# A helical minibinder against formaldehyde-activating enzyme

A tryptophan on a surface helix, with a methionine, a valine and a leucine nearby, marks this site on formaldehyde-activating enzyme from Actinomycetota. The structures here are modeled, so every effect on binding is a prediction rather than a measurement.

Target sequence: MGHLICGASNHRGRPESWHDTHMQIGEAFIGVGAEAAHVNTILGDRSGPVGAAWATGLATPSSGHAAFVAVLQPGVPVQPMTLFVNKAEIAHGDHGTLTWGPAQAGVAAGVADAVADGLIEATSVALQCLIAAVWVNPEASDADLVFVNNRKATHDAIANGRRNEPDLRTVLDARDDVFNPYYRAPSK

Starting binder: SELEKEIEELKEKAEKLIEKGKKENKLDMEKFSELKKEMAKVLKKIWKKLDEDIEDEDAQKELLKLLDLFNEAPYAMQGLYEKELEEKNQ

The two are predicted to dock like this:
């Protein structure tokens, strides 16, 4: 008789505080070419490791990188609080504009979409933080396509993180055909 | 409130750093990093108030003000980043 189930099952899907199992890590790729989006998301409790990383990420600006609080409109930050982090060093002014403009707006919209779709529980958004790491190709030029691709990529990354997708079997199968929008490995 | 005063002080520091950066055509990244560490400390104080009472209206207002402040620096830095990148690429 070694099973300890009493505390965990008494709440029936409404935990007041999720332990370290609340962290959801997702990734998605959307689109092709220079406007393709690659978004990584980490969602978790404001009081846990994600909240600590969120607050720390704002403290270390460097040349070509600056964290940004994702907003839907001036004065309207998205919920859960989302830290937008550019993965690519800003290469020139238009690249910075596309990164912090349409890519940031896309991430904010994608998070809002995820809440509207129930992928993030609306009653929990004030207790959570999200970090979105976003790569914008320095060759990108179509702002609206950057927005649309990052919106969908953010939503899909959150969905993947919620479902703990991809599962191990899918990952192992994928090693036989490795590709992304910019490269496809030779078959072996 | 005391946190509102801290946020206003941080805003004044940010404005001075941005103004100096525009005049000198270069941002002092070490001082910005120190300022953002101060902002993170205030953020954690606000989060503690919200942990005690999620419907604390003063804490909610303080949070929104701080988040707006976080974004003012990146907006102001974009033109200075562009000039810095142009010099790096020469």

The binder's helix 2 lies along the target helix that carries this tryptophan, Trp54, while its helix 3 crosses the target strand containing Phe68 and Val69. Each round makes replacements in the parent sequence, the best design so far, and is compared with it.

## Helix 2 beside the target's Pro61

The first round, K36F, leaves the ranking about the same. Lys36 in binder helix 2 touches the target's Leu58, Ala59 and Pro61, and phenylalanine keeps Ala59 and Pro61. A ring suits these nonpolar neighbors, but losses elsewhere may offset it, including the hydrogen bond from binder Ser33 to the target's Ala59 backbone. The parent sequence stays.

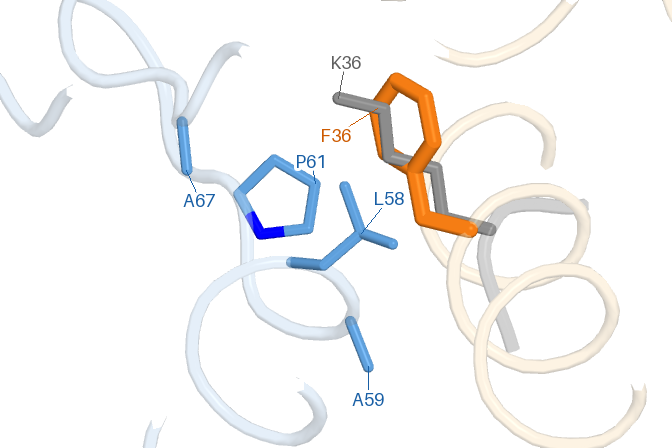
K36F beside target Leu58, Ala59 and Pro61, with the old side chain gray, the new one orange and target residues blue. Dashes in these pictures mark polar contacts in a single prediction; the text counts only contacts that most of the models share.

I7F/K36F is predicted to bind better and becomes the parent sequence. Binder Phe36 makes the same contacts as in the previous round, and binder Tyr81 gains a hydrogen bond to target Glu89. The comparison points to I7F, at least alongside Phe36, yet position 7 in helix 1 has no steady target contact before or after. Its effect may be indirect, perhaps through the binder's own packing.

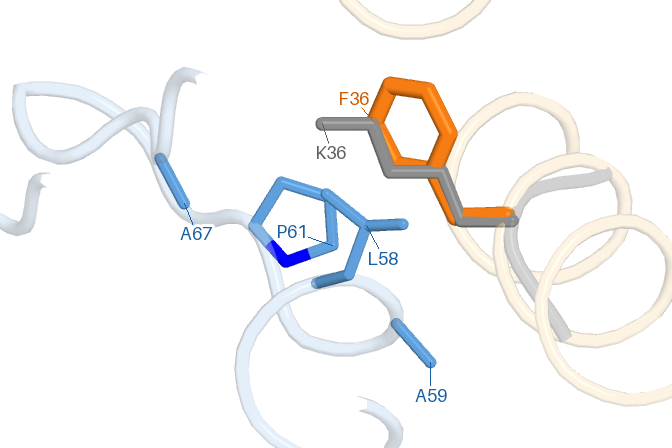
K36F, made together with I7F, near target Leu58, Ala59 and Pro61.

## The later turns of helix 3

With Y75D, predicted binding is about unchanged, and the replacement is not kept. Both tyrosine and aspartate rest against the target's Phe68, which suggests that this binder position does not need an aromatic ring.

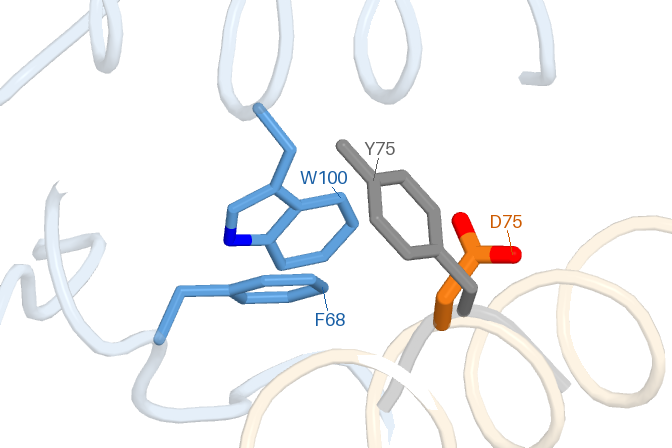
Y75D with target Phe68 and Trp100.

E84D also ranks level with the parent sequence and is set aside. Neither acid holds a steady contact with the target. Nearby, binder Tyr81 loses target Ser63, Gly64 and Glu89, while binder Gln78 gains target Gly96, with no evident net cost.

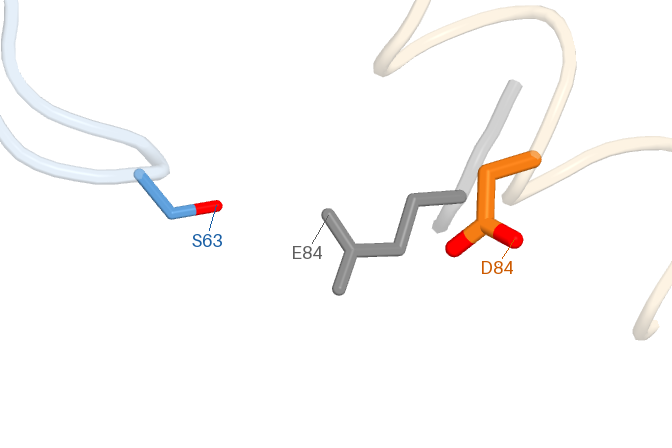
E84D with target Ser63.

## Around the target's Trp54

W47Y/Y75F ranks far worse and is dropped. In the parent sequence, Trp47 of helix 2 lies against the target's Arg46, Gly51, Trp54, Met81 and Cys129, while binder Tyr75 meets target Phe68. The variant cannot be placed reliably, so its contacts are unknown. Since position 75 tolerates aspartate, losing the broad indole ring is the likelier cause, though neither replacement is tested alone.

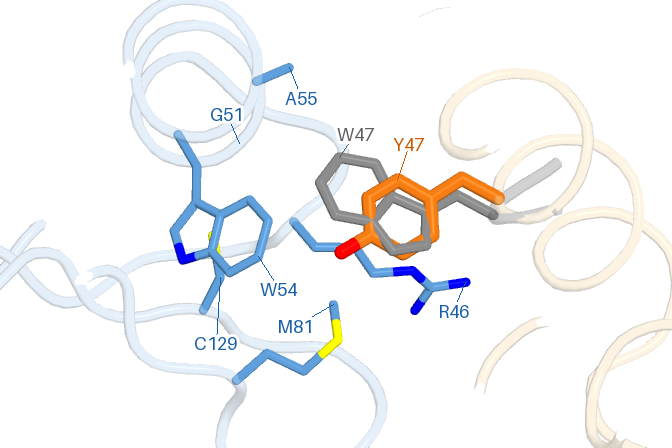
W47Y among target Arg46, Gly51, Trp54, Met81 and Cys129.

For L43K/D51H, the predicted effect is strongly negative, and the parent sequence stays. Both positions lie in binder helix 2, where Leu43 touches target Trp54 and Asp51 forms a salt bridge with target Arg46. No dependable complex emerges for the variant. A charge beside the target's tryptophan could be responsible, as could the loss of the arginine's acidic partner.

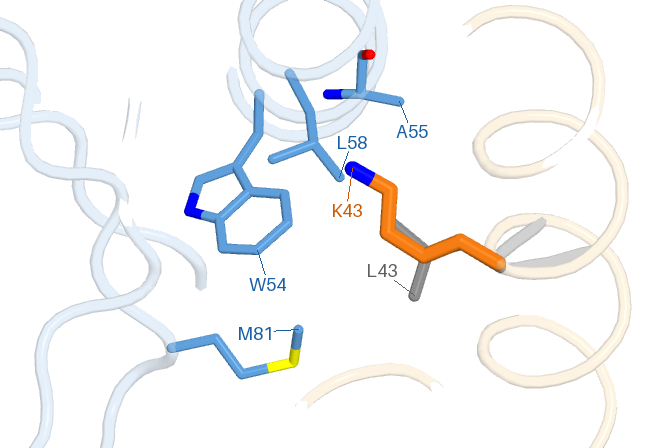
L43K, laid onto the earlier design's pose, near target Trp54, Leu58 and Met81.

L67Y is predicted to bind worse and is not kept. Leu67 in binder helix 3 sits against the target's Val69, Pro77 and Met81. Tyrosine retains these and reaches target Trp54, but binder Leu63 loses target Met81. This nonpolar patch may accommodate leucine more easily than a larger ring with a polar tip, even though the ring touches more.

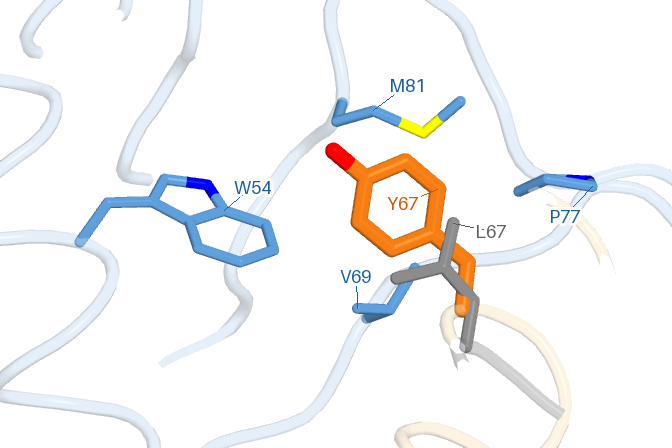
L67Y among target Trp54, Val69, Pro77 and Met81.

## Helix 3 along the target's strand and loops

L63E/P74K ranks better, and both replacements enter the parent sequence. Binder Pro74 touches only target Phe68. Lysine keeps that contact, extends to target Leu58 and Ala67, and hydrogen-bonds to their backbones. At binder position 63, glutamate only grazes the target Met81 that leucine rested against.

Lysine's amino group suits backbone carbonyls, and removing a proline may also steady the helix. P74K is thus the more plausible source of the gain, but the round does not separate the two.

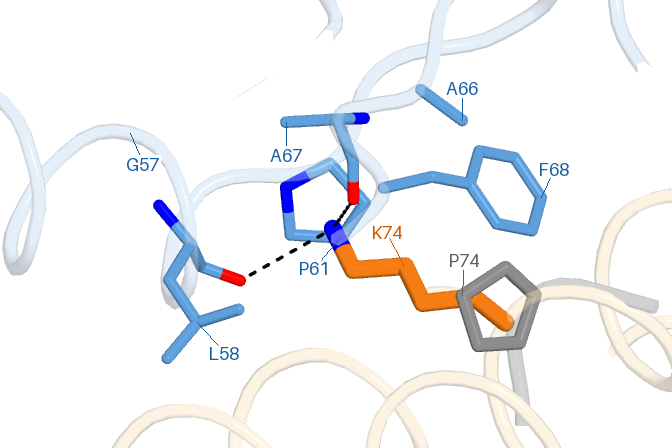
P74K with target Leu58, Ala67 and Phe68.

The predicted effect of F36Q/Q78F is negative, so neither is kept. In helix 2, Gln36 retains target Ala59 but gives up Pro61. In helix 3, Phe78 keeps target Trp100 while exchanging Ala66 and Phe68 for Gly96, and binder Leu85 loses target Ala91. Reduced contact with either the proline or the strand might explain the decline.

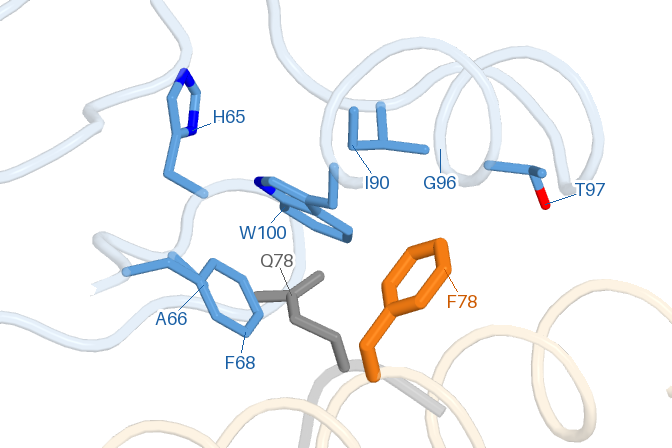
Q78F near target Ala66, Phe68, Gly96 and Trp100.

N71F is predicted to bind far worse and is discarded. Binder Asn71 touches the target's Val69 and hydrogen-bonds to its backbone. Phenylalanine meets target Phe68 instead, and binder Trp47, Leu67 and Tyr75 each lose some contact. The likely lesson is that the strand's backbone needs a compact polar partner, a role that a phenyl ring cannot fill.

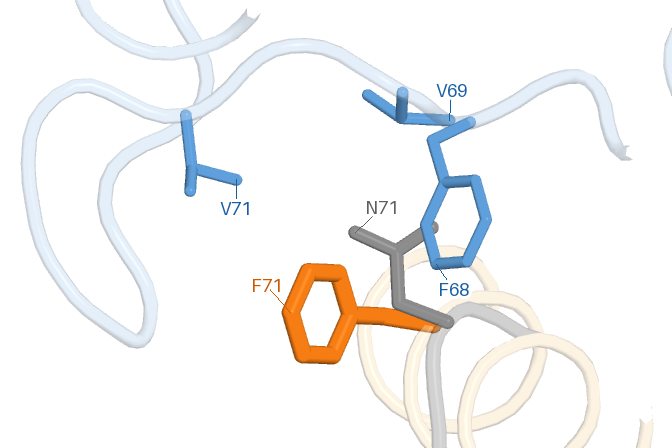
N71F beside target Phe68, Val69 and Val71.

L67D ranks far below the parent sequence and is dropped. Aspartate still touches the target's Val69 and Met81 but loses the Trp54 contact that leucine now makes. Target Arg46 also switches its salt bridge from binder Asp51 to Glu63. Burying a carboxylate is probably costly, and together with the tyrosine result this suggests a preference for a medium-sized, nonpolar side chain.

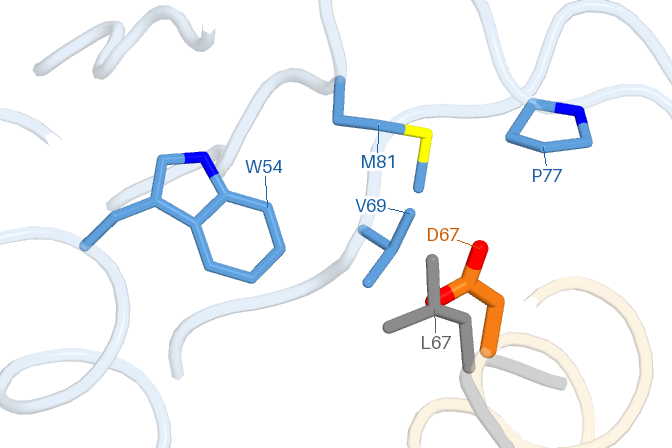
L67D among target Trp54, Val69, Pro77 and Met81.

M29D/Y81M has a strongly negative predicted effect and is not carried forward. Met29 in binder helix 2 rests on target Pro61, whereas aspartate finds no steady partner. Binder Tyr81 lies against the target's Ser63, Gly64 and Ile90, with hydrogen bonds to Glu89 and the Ile90 backbone. Methionine lacks the hydroxyl and only brushes target Gly64 and Trp100. Binder Lys74 also loses its bond to target Leu58. Either replacement, or both, may account for the fall.

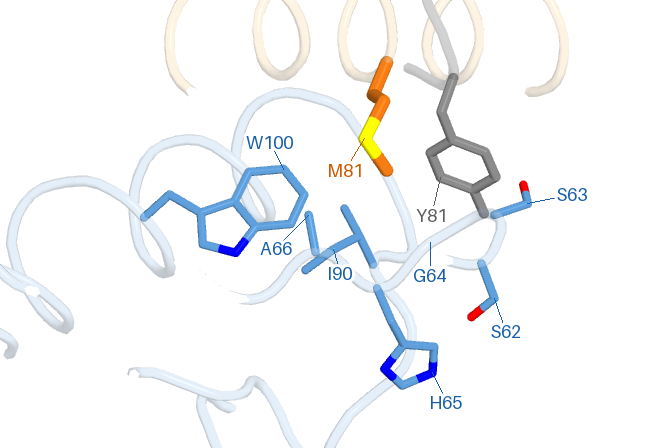
Y81M near target Ser63, Gly64, Ile90 and Trp100.

## From the target's Arg46 to Val69

K44I/W47L ranks worse, leaving the parent sequence in place. In binder helix 2, Ile44 loses lysine's faint contact with target Ala55. Leu47 only skims target Arg46, where tryptophan also covers Gly51, Trp54 and Cys129, and binder Glu63 again takes over the salt bridge from Asp51. Leucine seems too small for this surface, although K44I may contribute.

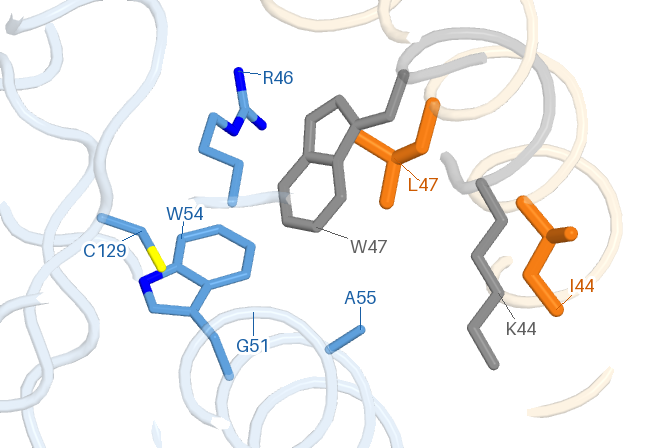
W47L and K44I with target Arg46, Gly51, Trp54, Ala55 and Cys129.

E63P/N71D is predicted to bind far worse and is rejected. In the parent's helix 3, Glu63 lightly touches target Met81 and Asn71 bonds to the backbone of target Val69. The variant's placement is too uncertain to give contacts. Proline may disturb the helix, and aspartate lacks asparagine's hydrogen-bond donor, so either could matter.

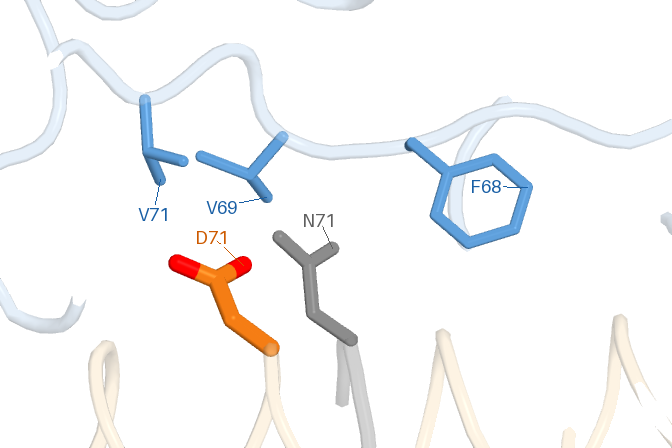
N71D, laid onto the earlier design's pose, beside target Phe68, Val69 and Val71.

With W47L/F70A, the design ranks far worse and is dropped. The replacements remove the binder's indole beside target Trp54 and its helix 3 ring against target Leu58, and no reliable arrangement is found. Because the earlier W47L variant still has a defined interface, trimming Phe70 may add a cost of its own.

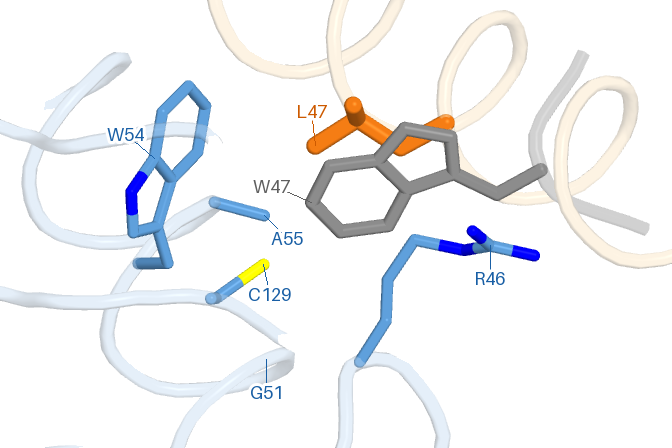
W47L, laid onto the earlier design's pose, near target Arg46, Trp54 and Cys129.

## Helix 2 along the target's Ala55 to Pro61

K37R makes little difference to predicted binding and is not kept. Lysine and arginine both just graze the target's Ala59, consistent with a peripheral position where one positive side chain can stand in for another.

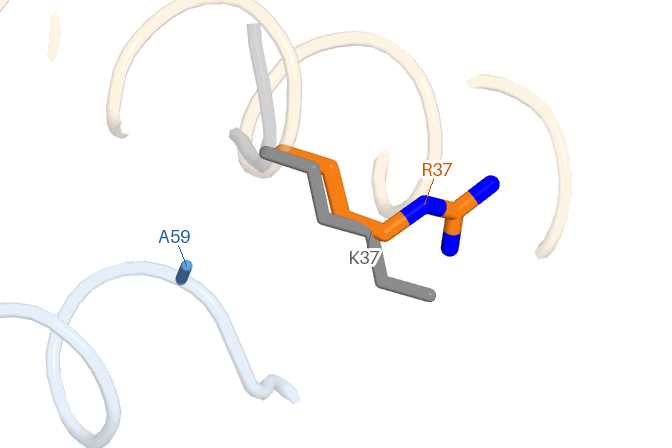
K37R beside target Ala59.

A40K is predicted to bind better and joins the parent sequence. Binder Ala40 scarcely reaches the target's Ala55 and Ala59. Lysine lies along both, as well as target Thr56, to which it hydrogen-bonds. Its methylene groups can cover the small alanines while its tip meets a polar partner, which probably explains the gain. Binder Trp47 and Phe70 also pick up target Ala55 and Ala59 respectively, though binder Leu43 loses target Trp54.

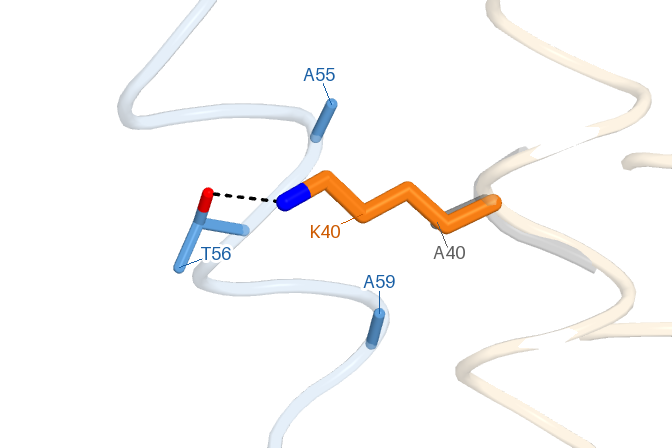
A40K with target Ala55, Thr56 and Ala59.

The predicted effect of S33F/Q78V is about neutral, and the parent sequence stands. Binder Phe33 adds target Ala59 and Thr60 to serine's contact with Pro61. In helix 3, Val78 keeps target Phe68 and Trp100 but loses Ala66. Binder Tyr81 and Glu82 lose their hydrogen bonds to target Glu89 and Trp100, so gains and losses may cancel.

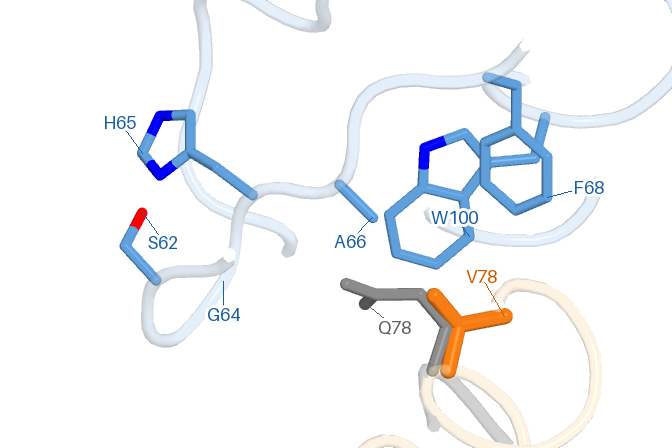
Q78V near target Ala66, Phe68 and Trp100.

## The interface as a whole

The best design carries I7F/K36F/A40K/L63E/P74K. It ranks far better than the start, and its interface is modeled with confidence.

Final binder: SELEKEFEELKEKAEKLIEKGKKENKLDMEKFSELFKEMKKVLKKIWKKLDEDIEDEDAQKEELKLLDLFNEAKYAMQGLYEKELEEKNQ

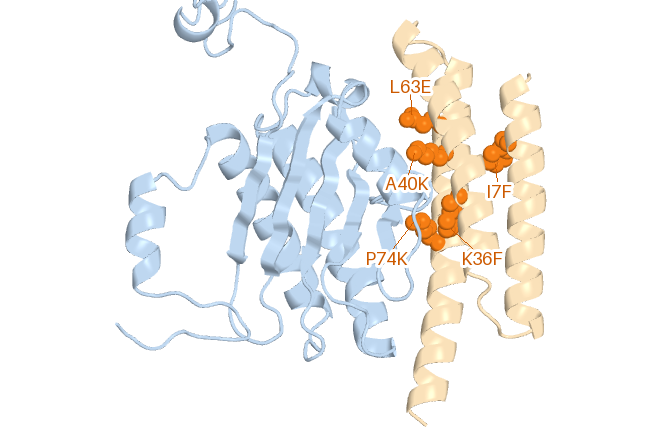
The final complex, with the target pale blue, the binder pale orange and side chains that differ from the start as orange spheres.

Around the target's Trp54, the predictions favor well-fitted nonpolar side chains: tryptophan at binder position 47, leucine at 67 and probably phenylalanine at 70, with binder Asp51 pairing with target Arg46. The target's loops appear to suit binder Met29 and Tyr81. Of these preferences, only the one at 67 rests on single replacements.

The predictions also favor hydrogen-bond donors of the right reach: binder Asn71 for the backbone of target Val69, Lys40 for target Thr56, and probably Lys74 for the backbones of target Leu58 and Ala67. Away from the interface, binder Phe7 seems helpful in combination with Phe36, while positions 37, 75 and 84 tolerate the single replacements tried.

They disfavor a charge or a bulky polar ring at binder position 67, losing the amide at 71, and combinations that shrink Trp47, replace Leu43 with Asp51 also changed, or remove both Met29 and Tyr81.